Side-chain substitutions in a minibinder against an AraC family regulator

The target was a bacterial transcriptional regulator of the AraC family. Its binding site comprised a sheet face bordered by hydrophobic helices and loops, together with exposed strands near the N-terminus.

Target sequence: MERKVRWRKQTLRLKDNHTWKAPPGYNVFVLDRGAVRFNFPKDWVTVPASDCVALYDRRPPNDNCRLAVSYLRLPPMDWTGLPLDELIASVIEGDQRRILARGDIIKADRADLELAWREIRFQDPSENCEAFSRIALARWANLQALITFDFWARDAAWLESVWDEVMRTVELGRFVSDPTAGDTLH

Starting binder, 89 residues: QKIYTLQREILKKLRRKLIKVLKENGGEDLEEEIEELEEEIEEMEEEEEEVEEEEEEEEDEPKDGVKVVLLFNPNGGLYVIAAYLDNNN

Computed backbone of the complex, before any changes:
């Protein structure tokens, strides 16, 4: 048997005393019960795949951007010798796209989370348009998340606030016991 | 529109980098973790990217109010939660 069990969608009413919070226009995305969480725009389409969950501003093929999230559990050892900025530099070295610019690696000023990201501007071969790829890595305890954001350069102005909110709100390992109640931890 | 993305390539490279570090610094105690990472890479290389089919259950029909949307795999338990705080739809 090679086919995986299909994903199911279920909609539940939140409890009157629930504690979920998000700014206007945003919902809270939670992967694998809390392994990764962040705020994302309401009405975006969530599409699970075999190795990530993709979030689109519109259902493909009518989408203008793709925000993809995945994570892995780190084996038990000291990972301070492999900082996230070195990882980001290493994993984008084989990029065969037509690169127009490489942004500086940005380390977020987060006391609760190791977080770094970089933007690449490239000429997309299929559409012959300029596009951006943002690659973020986050690490906390034994979790390491990869968040990628790919979008057309013409859309950058309105997507910047989306990225800012994702980077501001990303958390790892904040697990949820009852999604209809919201956060059960401080 | 389909932007050329590298997400799967990056995920494979991350796993390969972890394997390299484990082999150089982790010693024999981590051979099982290395094998698991190697198997994950092999699965990615053997599989085409598969969009898992969505199966919607209409157990509830909250027309008004705040709601949460769950996406889950019965065997693996992936949860996607979206809290809808606006009941004017």
């Amino acid at each position: 048997m090679e086919r995986k069990v299909r994903w199911r969608k279920q909609t539940l009413r939140l409890k009157d005393n629930h504690t979920w919070k998000a700014p206007p226009g945003y919902n809270v995305f939670v992967l694998d019960r809390g392994a990764v969480r962040f705020n994302f725009p309401k009405d975006w389409v969530t599409v699970p795949a075999s190795d990530c969950v993709a979030l689109y501003d519109r259902r493909p093929p009518n989408d203008n951007c793709r925000l993809a999230v995945s994570y892995l559990r780190l084996p038990p050892m000291d990972w301070t010798g492999l900082p996230l900025d070195e990882l980001i530099a290493s994993v984008i070295e084989g990029d065969q796209r037509r690169i127009l610019a490489r942004g500086d690696i940005i380390k977020a000023d987060r006391a609760d989370l190791e977080l770094a990201w970089r933007e690449i501007r490239f000429q997309d071969p299929s559409e012959n348009c300029e596009a951006f790829s943002r690659i973020a890595l986050a690490r906390w305890a034994n979790l390491q998340a990869l968040i990628t954001f790919d979008f057309w350069a013409r859309d950058a102005a309105w997507l910047e606030s989306v990225w800012d909110e994702v980077m501001r709100t990303v958390e790892l390992g904040r697990f949820v016991s009852d999604p209809t109640a919201g956060d059960t931890l401080h | 529109q389909k932007i050329y993305t590298l997400q799967r390539e990056i995920l494979k490279k991350l796993r390969r980098k972890l394997i390299k570090v484990l082999k150089e610094n982790g010693g024999e105690d981590l051979e099982e973790e290395i094998e698991e990472l190697e198997e994950e890479i092999e699965e990615m290389e053997e599989e085409e990217e598969e969009v898992e089919e969505e199966e919607e259950e209409e157990e509830d029909e909250p027309k008004d109010g705040v709601k949460v949307v769950l996406l889950f795999n019965p065997n693996g338990g992936l949860y996607v939660i979206a809290a809808y705080l606006d009941n004017n739809n």

The binder's N-terminal loop and first helix lay across the sheet face, and its C-terminal strands paired with the target's. Each variant was compared with the parent sequence, the best design up to that point. All structures and outcomes came from computational prediction, not from an assay.

The first variant combined V68L and Y84L. Binder Val68 contacted target Leu12, Leu14 and Thr180, while Tyr84 grazed target Asn27. The pair was flagged as probably indistinguishable from the parent and was not retained. Leu68 exchanged side-chain contact with Leu12 for target Pro179, and Leu84 settled against Asn27, apparently an even trade.

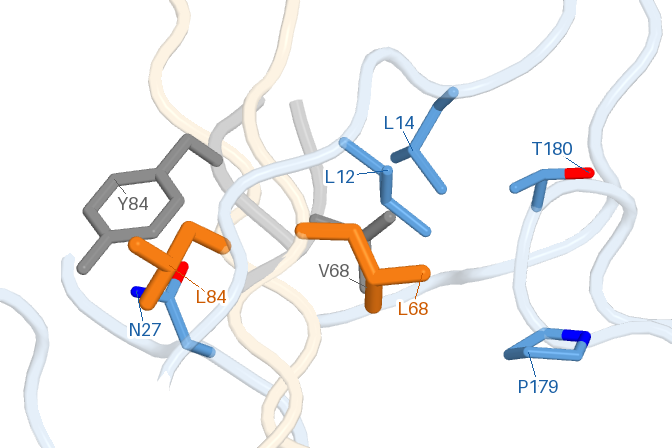
V68L and Y84L beside target Leu12, Leu14, Asn27 and Pro179, with old side chains gray, new ones orange and target residues blue. Here and below, any dashes link polar atoms that lie close in one sampled model; the text counts only contacts that most of the models share.

T5S and A82F altered binder Thr5, which rested on target Asp150, and Ala82, which touched target Phe40. With both in place, predicted binding rose, and this variant became the parent. In a shifted pose, Ser5 hydrogen-bonded to target Arg66 and Asp150, while Phe82 lay among target Trp20, Val30, Arg33, Val176 and Pro179. Polar pairing and aromatic burial were both plausible contributors, but neither mutation was tested alone.

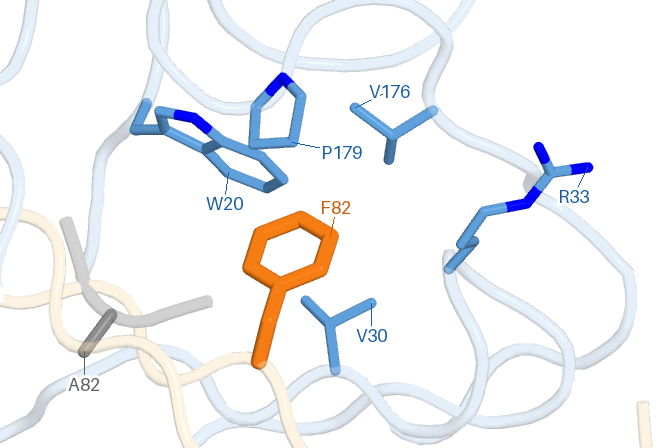
A82F among target Trp20, Val30, Arg33, Val176 and Pro179, with the old binder superposed on the new pose.

S5D replaced that hydrogen-bonding serine, and L85Q replaced a leucine lying against target Leu31, Asp51, Cys52 and Val53. Following these mutations, the binder was predicted to bind more weakly, and the parent was kept. The pose moved, Asp5 scarcely reached Arg66, and Gln85 bonded instead to target Ala22 and Asn27. Repulsion from Asp150, lost hydrophobic packing, or both could have been responsible.

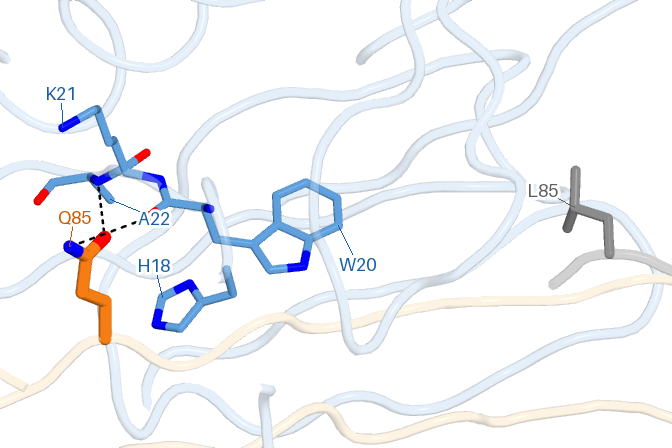
L85Q near target His18, Trp20, Lys21 and Ala22, with the old binder superposed on the new pose.

E43R and V51K changed binder Glu43, which had no persistent partner, and Val51, which brushed target Val5. The variant was judged probably looser than the parent and was discarded. Arg43 found no partner and Lys51 only skimmed target Glu2, leaving the result unexplained locally. The pose shifted, however, and binder Val68 lost its backbone pairing with target Gln10.

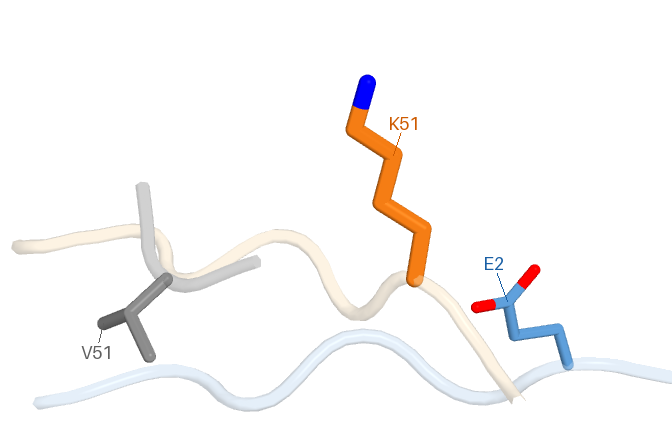
V51K near target Glu2, with the old binder superposed on the new pose.

E49M and D60R concerned two binder loops, where Glu49 lightly touched target Ala49 and Asp60 made no lasting contact. With these mutations, computed binding stayed level, so the parent stood. Met49 reached target Arg3 and Val5, while Arg60 remained free, suggesting that such peripheral packing added little.

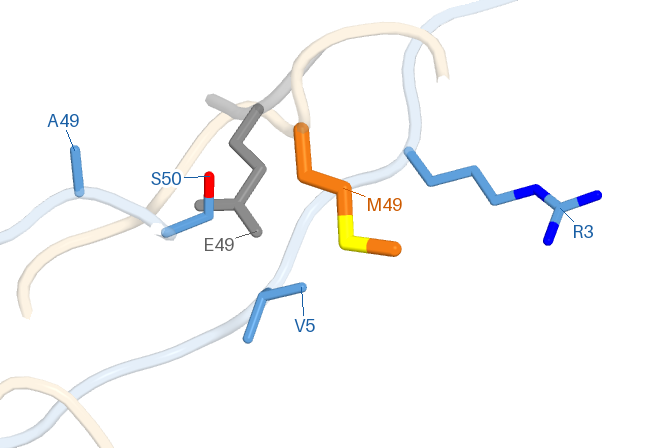
E49M near target Arg3, Val5, Ala49 and Ser50.

E50V was paired with K67Y. Binder Glu50 grazed target Arg3 and Val5, whereas Lys67 lay against target Trp7 and Pro48 and paired with the Arg8 backbone. The resulting binder was expected to bind more weakly and was set aside. In the altered pose, Val50 remained marginal, Tyr67 had no stable contact, and binder Val68 left Trp7. Disturbed strand pairing was a possible cause.

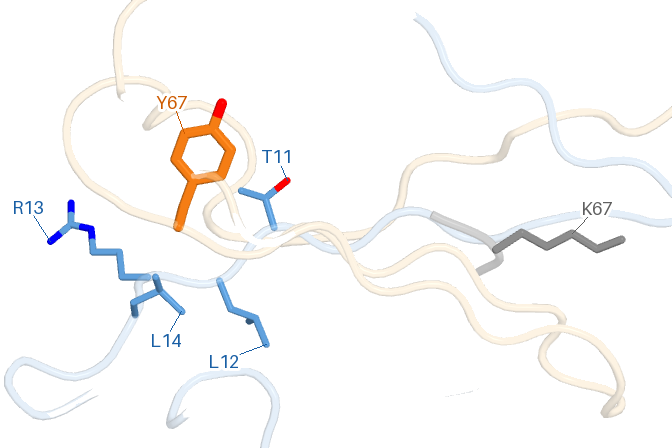
K67Y near target Thr11, Leu12, Arg13 and Leu14, with the old binder superposed on the new pose.

K2S and Y4F modified the binder's N-terminal loop. Lys2 skimmed target Ser126 and Trp152, and Tyr4 contacted target Arg97 and Pro125, with a backbone hydrogen bond to Asp124. Predicted affinity was indistinguishable from that of the parent, which was retained. Ser2 bonded to target Asp63, and Phe4 kept the Arg97 and Asp124 interactions, so the tyrosine hydroxyl appeared dispensable.

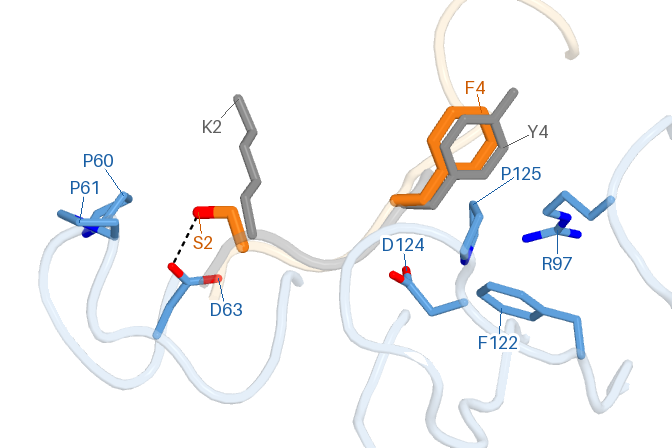
Y4F and K2S near target Asp63, Arg97, Asp124 and Pro125.

L6R and E33T replaced binder Leu6, which rested on target Asp95 and Arg97, and Glu33, which touched target Pro75. Modelled binding held level, and neither mutation was adopted. Thr33 still met Pro75, but Arg6 had no regular partner. New contacts from binder Ile3 to Arg97 and target Asp124 may have compensated.

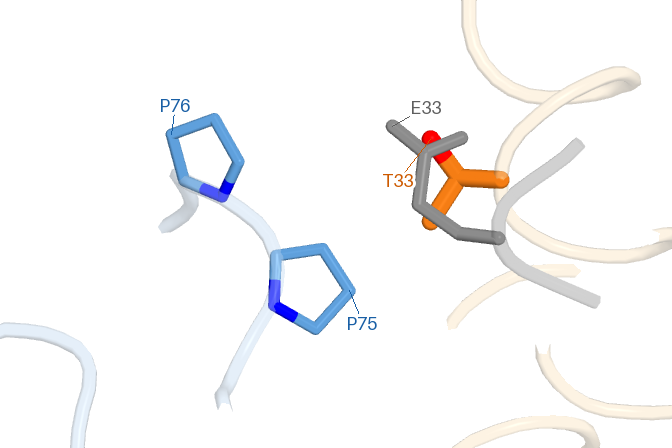
E33T beside target Pro75 and Pro76.

Q7H and L30F came next. Binder Gln7 contacted target Cys52, Ala68 and Leu146 and hydrogen-bonded to Ser70 and Thr148, while Leu30 hardly reached target Pro76. Following these mutations, the binder was predicted to bind more strongly, and it became the parent. His7 preserved the glutamine's interactions and added target Val69, and Phe30 covered target Pro75 and Pro76. Aromatic rings pack well against proline, which offered one explanation, although the two effects were not separated.

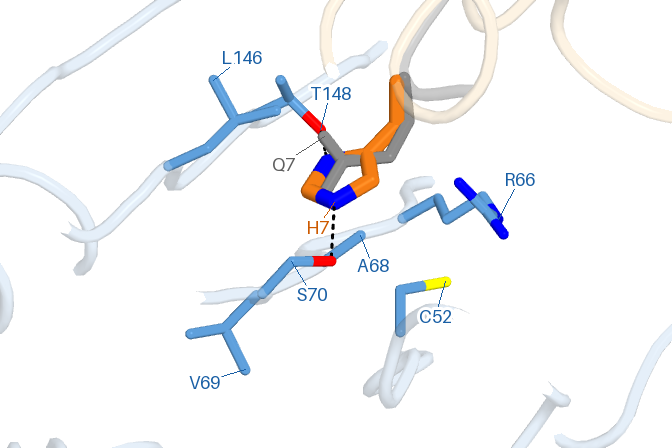
Q7H among target Cys52, Ala68, Val69, Ser70, Leu146 and Thr148.

L6F and E49H revisited binder Leu6, still against target Asp95 and Arg97, and Glu49, now grazing target Arg3. The variant was rated probably no tighter or looser than the parent and was not kept. Phe6 made the same contacts as leucine, and His49 made no steady ones. Both positions again seemed tolerant.

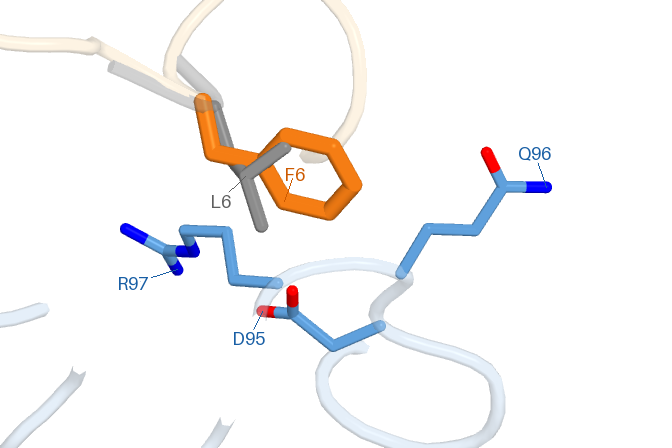
L6F beside target Asp95, Gln96 and Arg97.

H7Y replaced the histidine bonded to target Ser70 and Thr148, and E56D shortened a glutamate salt-bridged to target Lys9. With both present, predicted binding was unchanged, as was the parent. Tyr7 bonded to Ser70 and the target Leu146 backbone, while Asp56 touched Lys9 without the salt bridge. Either the changes offset each other or neither mattered much.

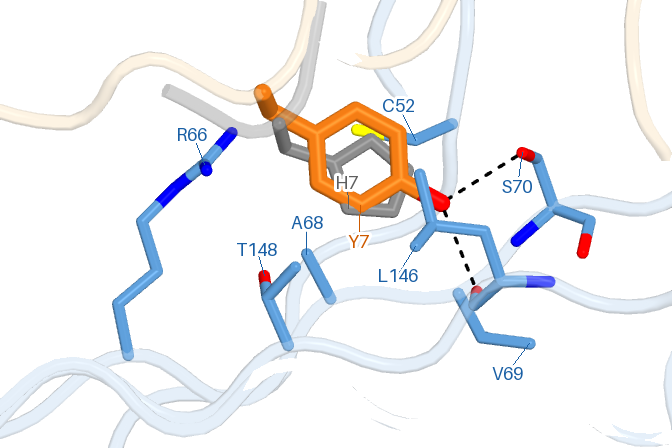
H7Y among target Cys52, Ala68, Val69, Ser70, Leu146 and Thr148.

Y4A removed a ring lying against target Arg97 and Phe122, and G76Y added one where the binder had no consistent contact. This binder was expected to bind as strongly as before and did not displace the parent. Ala4 retained only the backbone bond to target Asp124, while Tyr76 engaged target Asp16 and His18. The new contacts could have masked a loss at position 4.

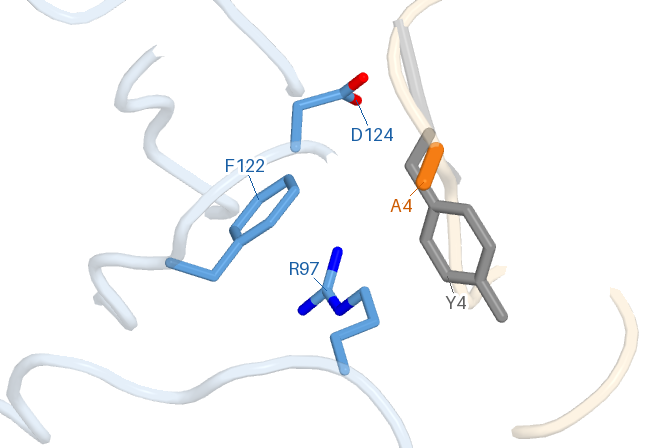
Y4A near target Arg97, Phe122 and Asp124.

E46D and L71F changed binder Glu46, which brushed target Arg3, and Leu71, which sat among target Leu12, Leu14, Pro179 and Thr180. The pair was probably indistinguishable from the parent in predicted affinity and was not carried forward. Asp46 lost its slight contact, and Phe71 kept the leucine's partners, suggesting that either hydrophobic side chain suited this patch.

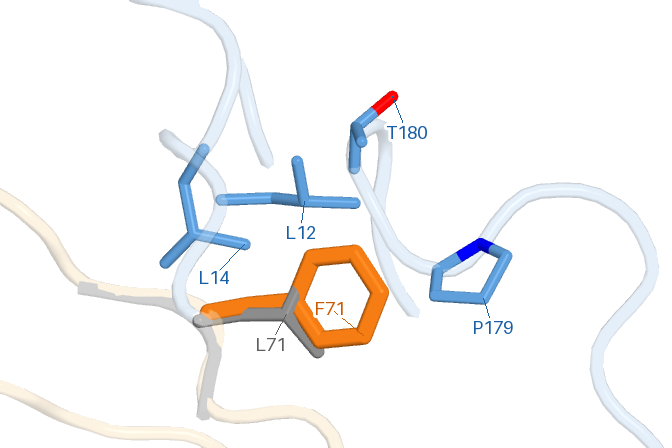
L71F among target Leu12, Leu14, Pro179 and Thr180.

E53A was combined with Y79V. Binder Glu53 touched target Trp7 and formed a salt bridge with Lys9, while Tyr79 contacted target Asn27 and paired with the Val28 backbone. With these mutations, computed binding stayed level, and the parent remained. Ala53 touched target Val5 instead, and Val79 preserved the tyrosine's interactions. Neither the salt bridge nor the ring appeared essential.

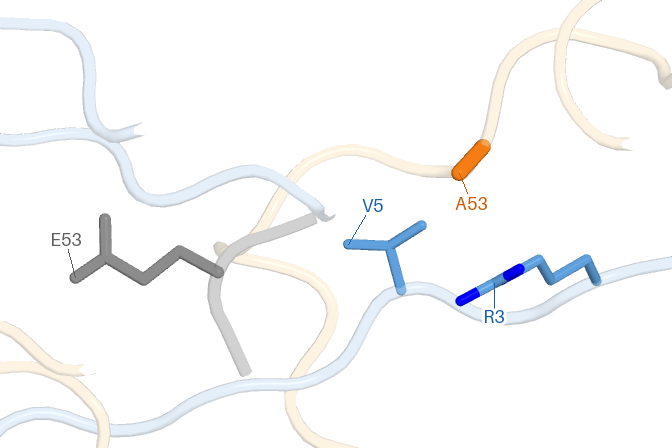
E53A near target Arg3 and Val5, with the old binder superposed on the new pose.

H7S and L11Q altered the binder's first helix, where His7 bonded to target Ser70 and Thr148 and Leu11 contacted target Asp51, Ser70 and Leu72. Following these mutations, the binder was predicted to bind as strongly as before, and the parent was kept. Ser7 made only glancing contacts, while Gln11 bonded to the Asp51 backbone. Unless that bond compensated, the histidine contributed less than its contacts implied.

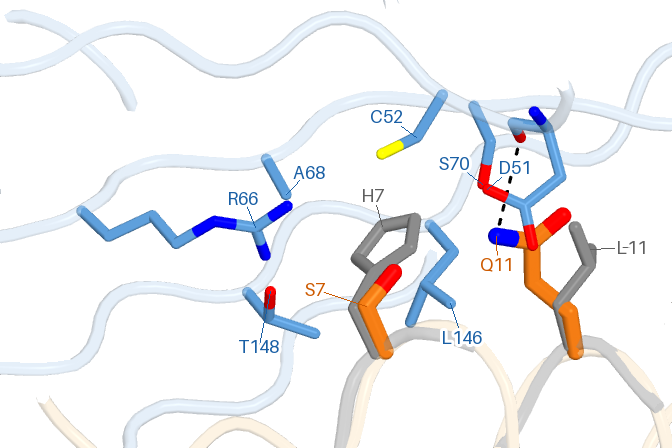
H7S and L11Q near target Asp51, Cys52, Ser70, Leu146 and Thr148.

The best design overall carried T5S, A82F, Q7H and L30F. It had a confidently modelled interface and was predicted to bind more tightly than the starting binder.

Final sequence: QKIYSLHREILKKLRRKLIKVLKENGGEDFEEEIEELEEEIEEMEEEEEEVEEEEEEEEDEPKDGVKVVLLFNPNGGLYVIFAYLDNNN

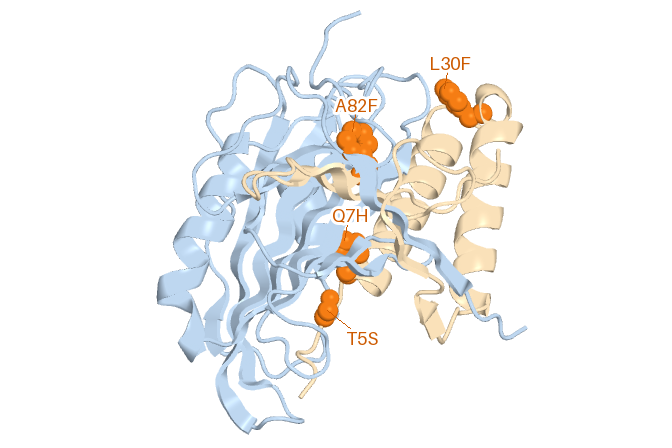
The final complex, with the target pale blue, the binder pale orange and side chains that differ from the start as orange spheres.

The predictions favored a hydrophobic helix face supported by strand pairing. Binder Ile10, Leu14, Leu18, Val21 and Leu22 covered the target surface around Leu146, Val91, Leu87 and Trp79, although these binder positions were never varied. The binder's strands and adjoining loops paired with the target backbone from Val5 to Leu14 and from Val28 to Asp32.

The preferred side chains were an aromatic at binder position 82 beside target Trp20, another at 30 over target Pro75 and Pro76, a small neutral hydrogen-bonding residue at 5, and leucine at 85. Position 7 accepted histidine, tyrosine or serine, and positions 4, 6, 49, 71 and 79 also tolerated substitution. The combinations to avoid were an acid at 5 with a polar residue at 85, basic residues at 43 and 51, and valine at 50 with tyrosine at 67, each of which shifted the pose and weakened predicted binding. Because mutations were always made in pairs, these preferences for individual positions remained inferences.